# Mutations in a minibinder designed against a bacterial IS402-like domain

The target is a bacterial insertion element IS402-like domain-containing protein.

Target sequence: MTRKSYPTDLTDAQWQAIEPHFNQLRHYKWDKRQLVNAVLYITKTGCQWRMLPNDFPPYSTVWSFYRRANQSGLWDRILLALVQKNV

Starting binder sequence: SLAGLSPTQLALLELEELIRVVKRRSAALENAAAEIRAQGDTKNMSPETQEVANWFGSPEDLKAYANKDLSPFRGPDDDDADDDDAAAKKKNQ

Predicted complex (target, then binder):
Amino acid sequence: MTRKSYPTDLTDAQWQAIEPHFNQLRHYKWDKRQLVNAVLYITKTGCQWRMLPNDFPPYSTVWSFYRRANQSGLWDRILLALVQKNV
Amino acid sequence: SLAGLSPTQLALLELEELIRVVKRRSAALENAAAEIRAQGDTKNMSPETQEVANWFGSPEDLKAYANKDLSPFRGPDDDDADDDDAAAKKKNQ
């Protein structure tokens, strides 16, 4: 699926840095990079989840991903990895 | 390390900051969802929960989030049912 690019999207460098944390995870129907892009879009713009542009996965899919990622500690693992890389 | 602040390193620092915000907002959302689950409705939301409902979308959206049955049994890695449609009627379930 081709969509327009957003300034909030992960760069290739950013995605490459965090992608390994997603390889052990479940088989999502949606591209995991696009799921993260949606979370970052909401975070950076402050838009309501229901207003997520249609270029991203459906907002209900994104909020379920977000909830499960939080419950599994995914954000914590990514943060630790980023802190180590940013030293 | 004396890597300096290459464009790549600046991008990764920005991502680190964003992930910290994601975590903070996630905690606020889960607290609000827990309040809604305990109350069973959205009529008596605390001010903190009202703020979450506002940026999340609406009290109704927050209630749906709080009560959404995450794919009940697939283990932590099996979430494809979360596209929130009539997937139960589709062949690929």

All structures and binding effects described here, however plausible, are computed and not measured.

## Glu16 to Phe

Phenylalanine in place of Glu16, on the binder's first helix, is predicted to be neutral. Both side chains rest against target Leu79, Leu82 and Val83, but only glutamate hydrogen-bonds to target Asn86. A ring suits this hydrophobic patch, though the lost bond may offset any gain. The starting design remains the parent sequence.

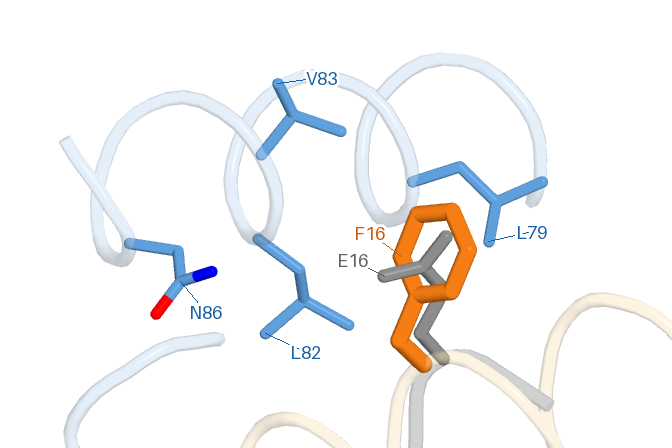
Phenylalanine (orange) in place of binder Glu16 (gray), with target Leu79, Leu82, Val83 and Asn86 (blue). Only one of the repeated predictions is pictured each time, with dashes for its possible hydrogen bonds; only those that persist from model to model count as bonds in the text.

## Asp61 to Glu

Glutamate in place of Asp61, on the binder's third helix, leaves predicted affinity about the same and is not kept. Either acid forms a salt bridge with target Arg50, so the extra reach seems unnecessary.

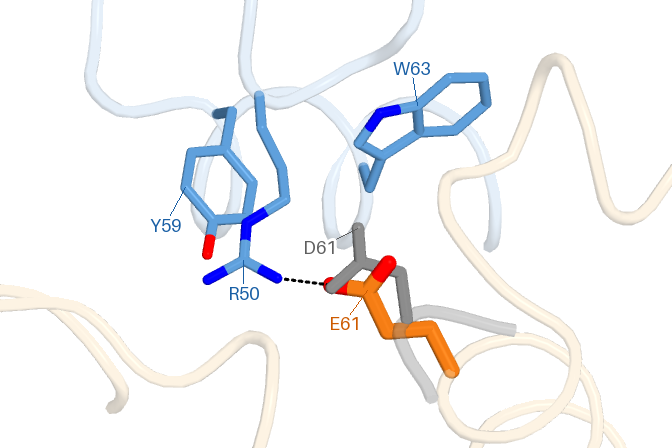
Glutamate in place of binder Asp61, with target Arg50, Tyr59 and Trp63.

## Asp79 to Tyr

With tyrosine in place of Asp79, the binder ranks about level with the parent sequence, which stands. Neither residue makes a lasting target contact from this loop position.

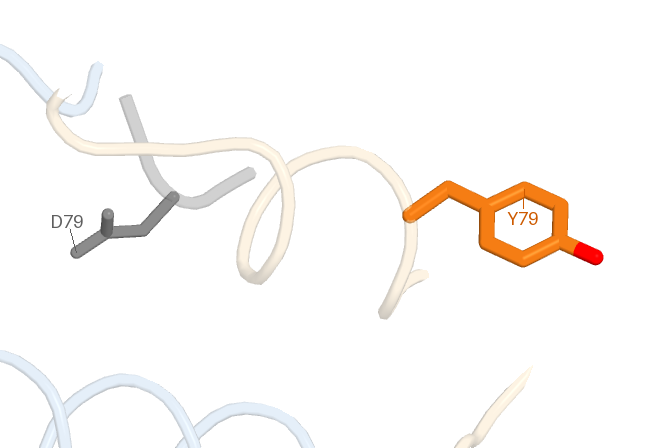
Tyrosine in place of binder Asp79, with the old binder overlaid on the new pose.

## Leu18 to Arg

Arginine in place of Leu18, on the binder's first helix, is predicted to improve binding. Leucine lies against target Lys44, whereas arginine contacts target Thr8 and Leu40 and hydrogen-bonds to the Thr8 backbone. A long aliphatic stem with a polar tip can serve both purposes, which may outweigh the loss of the salt bridge between binder Glu14 and target Lys44. The mutation enters the parent sequence.

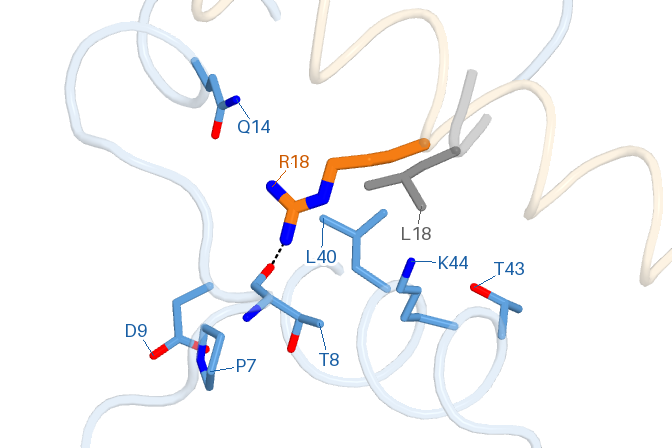
Arginine in place of binder Leu18, with target residues including Thr8, Leu40 and Lys44.

## Phe56 to Tyr, Tyr65 to Phe, Asp84 to Gln

A binder with tyrosine in place of Phe56, phenylalanine in place of Tyr65 and glutamine in place of Asp84 ranks worse and is set aside. Both aromatic positions still meet target Trp63, and Tyr56 adds a hydrogen bond to it. Gln84, on the fourth helix, bonds to the backbone of target His27. However, binder Pro72 loses its backbone hydrogen bond to target Arg50, and binder Phe73 leaves target Trp49 and Tyr59. These loop losses may explain the result, but no single mutation can be blamed.

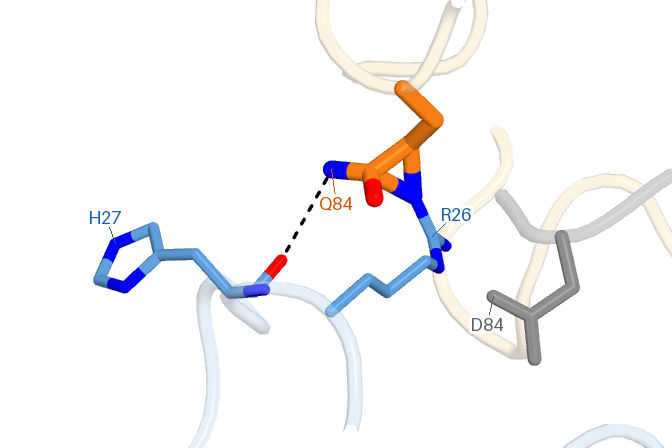
Glutamine in place of binder Asp84, overlaid in the new pose, with target Arg26 and His27.

## Ile19 to Val, Gly75 to Lys, Asp82 to Gly

Together, valine in place of Ile19, lysine in place of Gly75 and glycine in place of Asp82 are expected to reduce affinity. Binder Val19 keeps the contacts with target Trp75 and Leu79 and adds Ile78, while binder position 75 only grazes target Ser60 either way. Glycine cannot reproduce the salt bridge from binder Asp82 to target Arg68, a possible cost that this step does not isolate. None is retained.

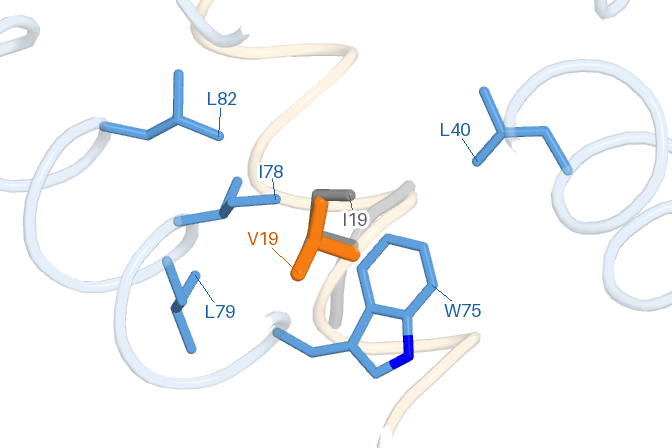
Valine in place of binder Ile19, with target residues including Trp75, Ile78 and Leu79.

## Gly57 to Ile

Isoleucine in place of Gly57, in the loop after the binder's second helix, is predicted to be deleterious and is dropped. Like glycine, it hardly engages the target, and nearby binder Trp55 loses its packing with target Trp49 and Tyr66. A branched residue may distort a turn that glycine accommodates easily.

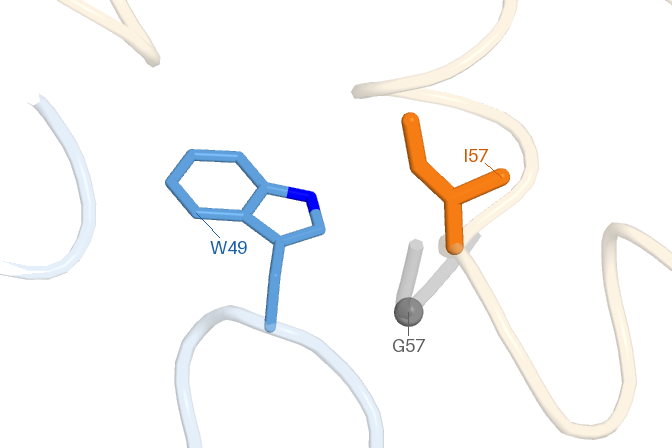
Isoleucine in place of binder Gly57, overlaid in the new pose, with target Trp49.

## Glu14 to Pro, Trp55 to Tyr, Asp61 to Glu

With proline in place of Glu14, tyrosine in place of Trp55 and glutamate in place of Asp61, predicted affinity falls sharply. Binder Trp55 nestles among target Ile42, Gly46, Trp49 and Tyr66 and hydrogen-bonds to the backbones of Cys47 and Trp49. Tyrosine keeps only the Ile42 contact. Proline may also disturb the binder's first helix, while Glu61 preserves its salt bridge and was neutral alone. The first two mutations are thus the likelier causes, and the parent sequence stands.

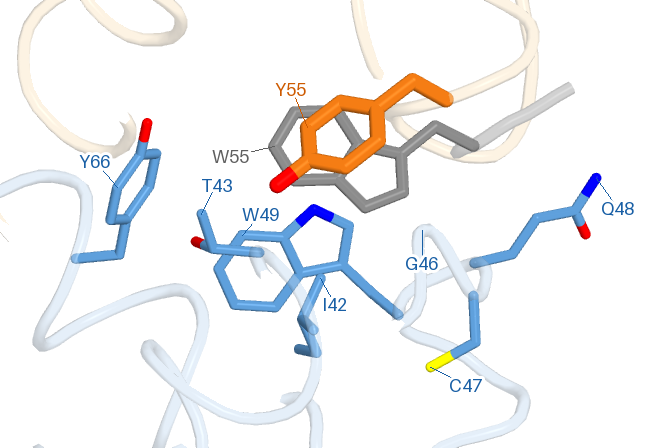
Tyrosine in place of binder Trp55, with target residues including Ile42, Cys47, Trp49 and Tyr66.

## Glu14 to Asp, Val21 to Met, Tyr65 to Asn

Aspartate in place of Glu14, methionine in place of Val21 and asparagine in place of Tyr65 are jointly predicted to impair binding. Binder Asp14 gains a hydrogen bond to target Gln14, and the other two positions still touch target Thr43 and Trp63, respectively. Yet the binder shifts, and its Pro72 and Phe73 again lose contacts. Which mutation drives this is unclear, and all are discarded.

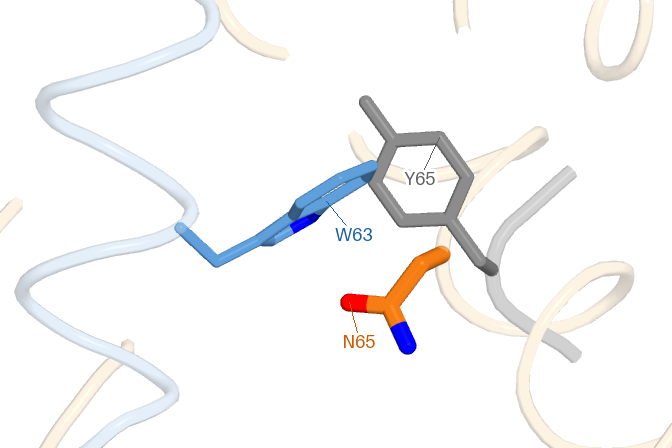
Asparagine in place of binder Tyr65, overlaid in the new pose, with target Trp63.

## Trp55 to Phe

Phenylalanine in place of Trp55 ranks worse and is not adopted. The binder's smaller ring still meets target Ile42 and Trp49, but misses Gly46 and Tyr66, and both hydrogen bonds disappear. This step isolates the position and suggests that the indole's size and its NH donor are useful here.

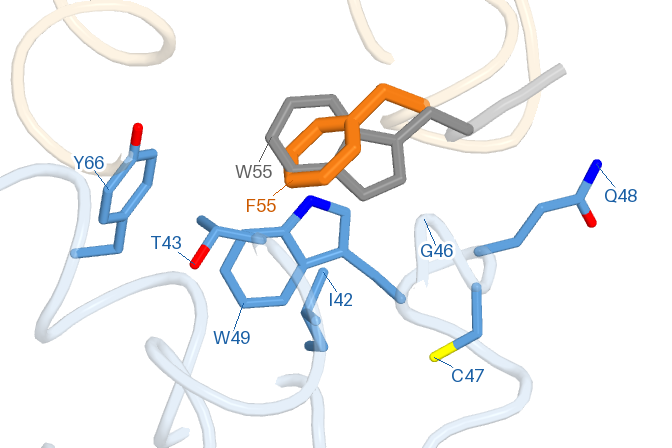
Phenylalanine in place of binder Trp55, with target residues including Ile42, Gly46, Trp49 and Tyr66.

## Val22 to Lys

Lysine in place of Val22 is predicted to impair binding severely, so valine stays. From the binder's first helix, it fits among target Val39, Thr43, Tyr66 and Trp75. The lysine variant cannot be placed reliably on the target, probably because this largely nonpolar pocket cannot house a long, charged side chain.

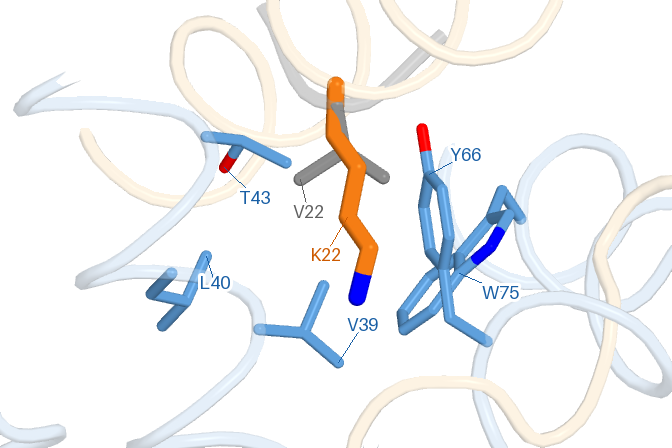
Lysine in place of binder Val22, overlaid on the earlier pose, with target residues including Val39, Thr43, Tyr66 and Trp75.

## Pro72 to Glu

With glutamate in place of Pro72, predicted affinity falls. This binder loop position loses its backbone hydrogen bond to target Arg50, and the binder settles differently. Proline, which is retained, may hold the loop in shape through its rigid ring.

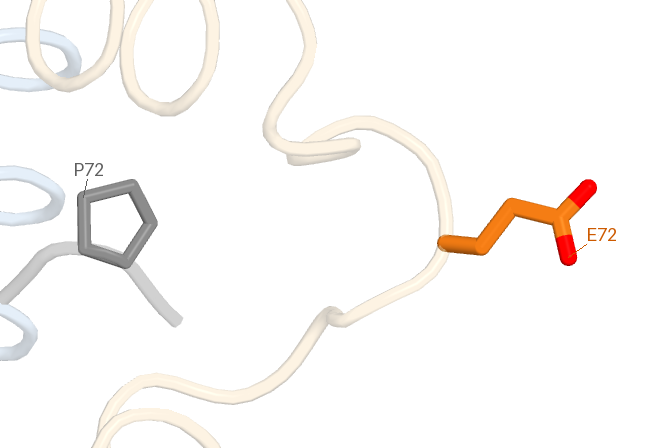
Glutamate in place of binder Pro72, with the old binder overlaid on the new pose.

## Leu70 to Tyr

Tyrosine in place of Leu70, in the same binder loop, is expected to enhance affinity. It preserves the packing against target Arg67 and adds a hydrogen bond to target Gln71, which leucine's side chain cannot offer. Binder Tyr65 also reaches Arg67. Aromatic rings pair well with arginine, perhaps compensating for the lost bonds between binder Asp82 and target Arg68. This variant becomes the parent sequence.

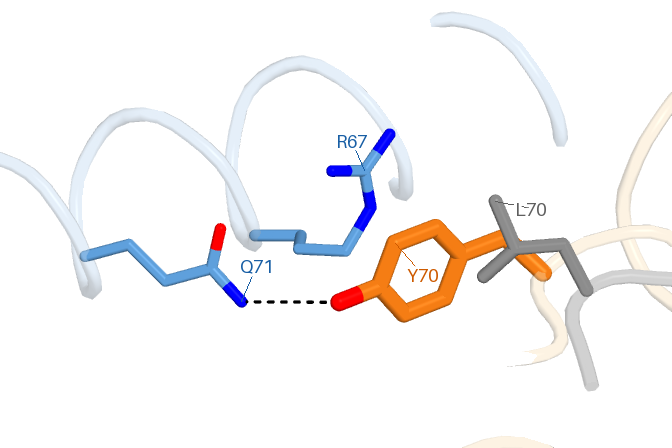
Tyrosine in place of binder Leu70, with target Arg67 and Gln71.

## Asp79 to Asn

Asparagine in place of Asp79 is predicted to be neutral and is not carried forward. The binder's aspartate skims target Lys29 and Trp30, and asparagine merely brushes target Arg26, consistent with a peripheral position.

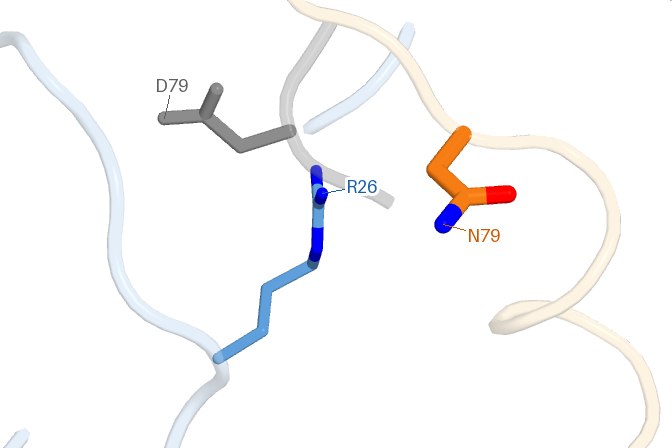
Asparagine in place of binder Asp79, overlaid in the new pose, with target Arg26.

## Glu16 to Ala, Lys23 to Ile, Leu29 to Ile

Alanine in place of Glu16, isoleucine in place of Lys23 and isoleucine in place of Leu29, all on the binder's first helix, are together predicted to be beneficial. Ile23 gives up a salt bridge to target Asp76 but packs against target Trp75, Asp76 and Leu79. Position 16 trades target Leu79 for Leu82, and position 29 leaves target Trp63 for a glancing contact with Tyr66. Better hydrophobic coverage around Leu79 is a plausible reason, though the credit belongs to the set. All three join the parent sequence.

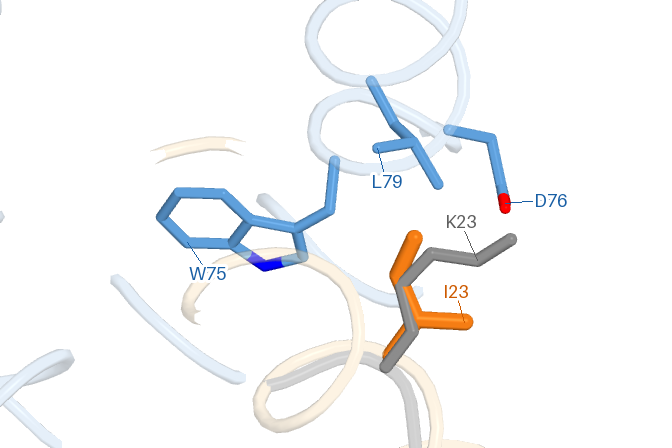
Isoleucine in place of binder Lys23, with target Trp75, Asp76 and Leu79.

## Asp61 to Asn

Asparagine in place of Asp61 makes little difference to predicted affinity, and the parent sequence is unchanged. Target Arg50 loses both this salt bridge and its hydrogen bond to the backbone of binder Phe56. The contacts do not explain why this costs so little.

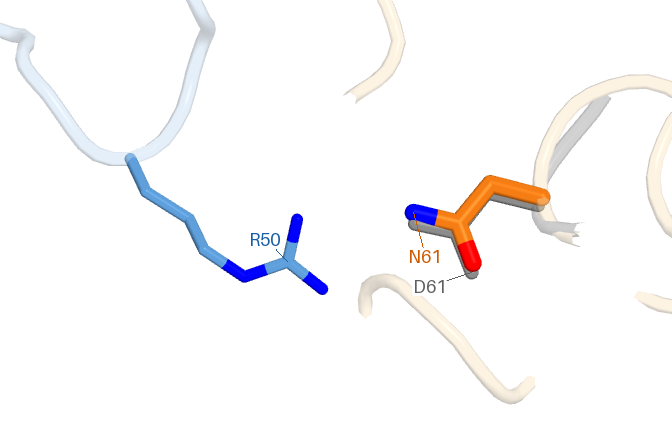
Asparagine in place of binder Asp61, with target Arg50.

## What the predictions favor

The best design carries Ala16, Arg18, Ile23, Ile29 and Tyr70, and ranks far better than the start.

Final binder sequence: SLAGLSPTQLALLELAERIRVVIRRSAAIENAAAEIRAQGDTKNMSPETQEVANWFGSPEDLKAYANKDYSPFRGPDDDDADDDDAAAKKKNQ

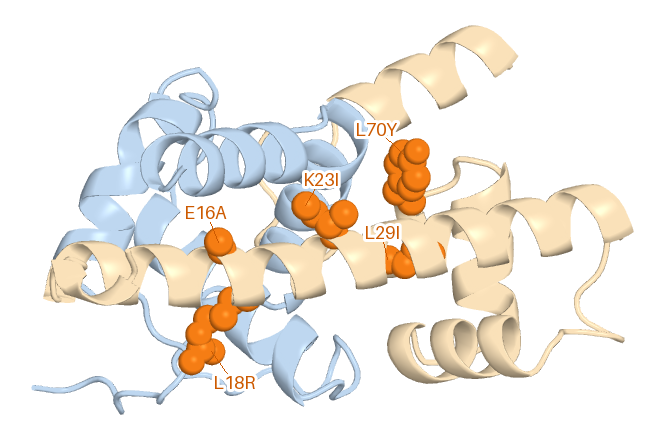
The final complex, with the target pale blue, the binder pale orange and side chains that differ from the start as orange spheres.

The predictions favor a binder helix that presents nonpolar side chains to target Trp75, Leu79 and Leu82, here from Leu12, Leu15, Ala16, Ile19 and Ile23, with a compact hydrophobic residue at position 22. At binder position 18, arginine is preferred to leucine, although in the final model it touches target Thr8 without the earlier hydrogen bond and lies near the like charge of target Lys44.

Aromatic residues carry much of the remaining interface. The models favor tryptophan at binder position 55, beside target Trp49, while binder Phe56, Tyr65, Tyr70 and Phe73 gather around target Trp63. Both tyrosines also meet target Arg67, but the hydrogen bond to target Gln71 does not persist in the final model. Binder positions 61 and 79 tolerate the single mutations tried.

In the binder, the predictions argue against a long, charged residue at position 22, a smaller ring at 55, a bulky replacement for Gly57 and the loss of Pro72. They also suggest that a new hydrogen bond is a poor trade when the loop bearing Pro72 and Phe73 loses its hold on the target.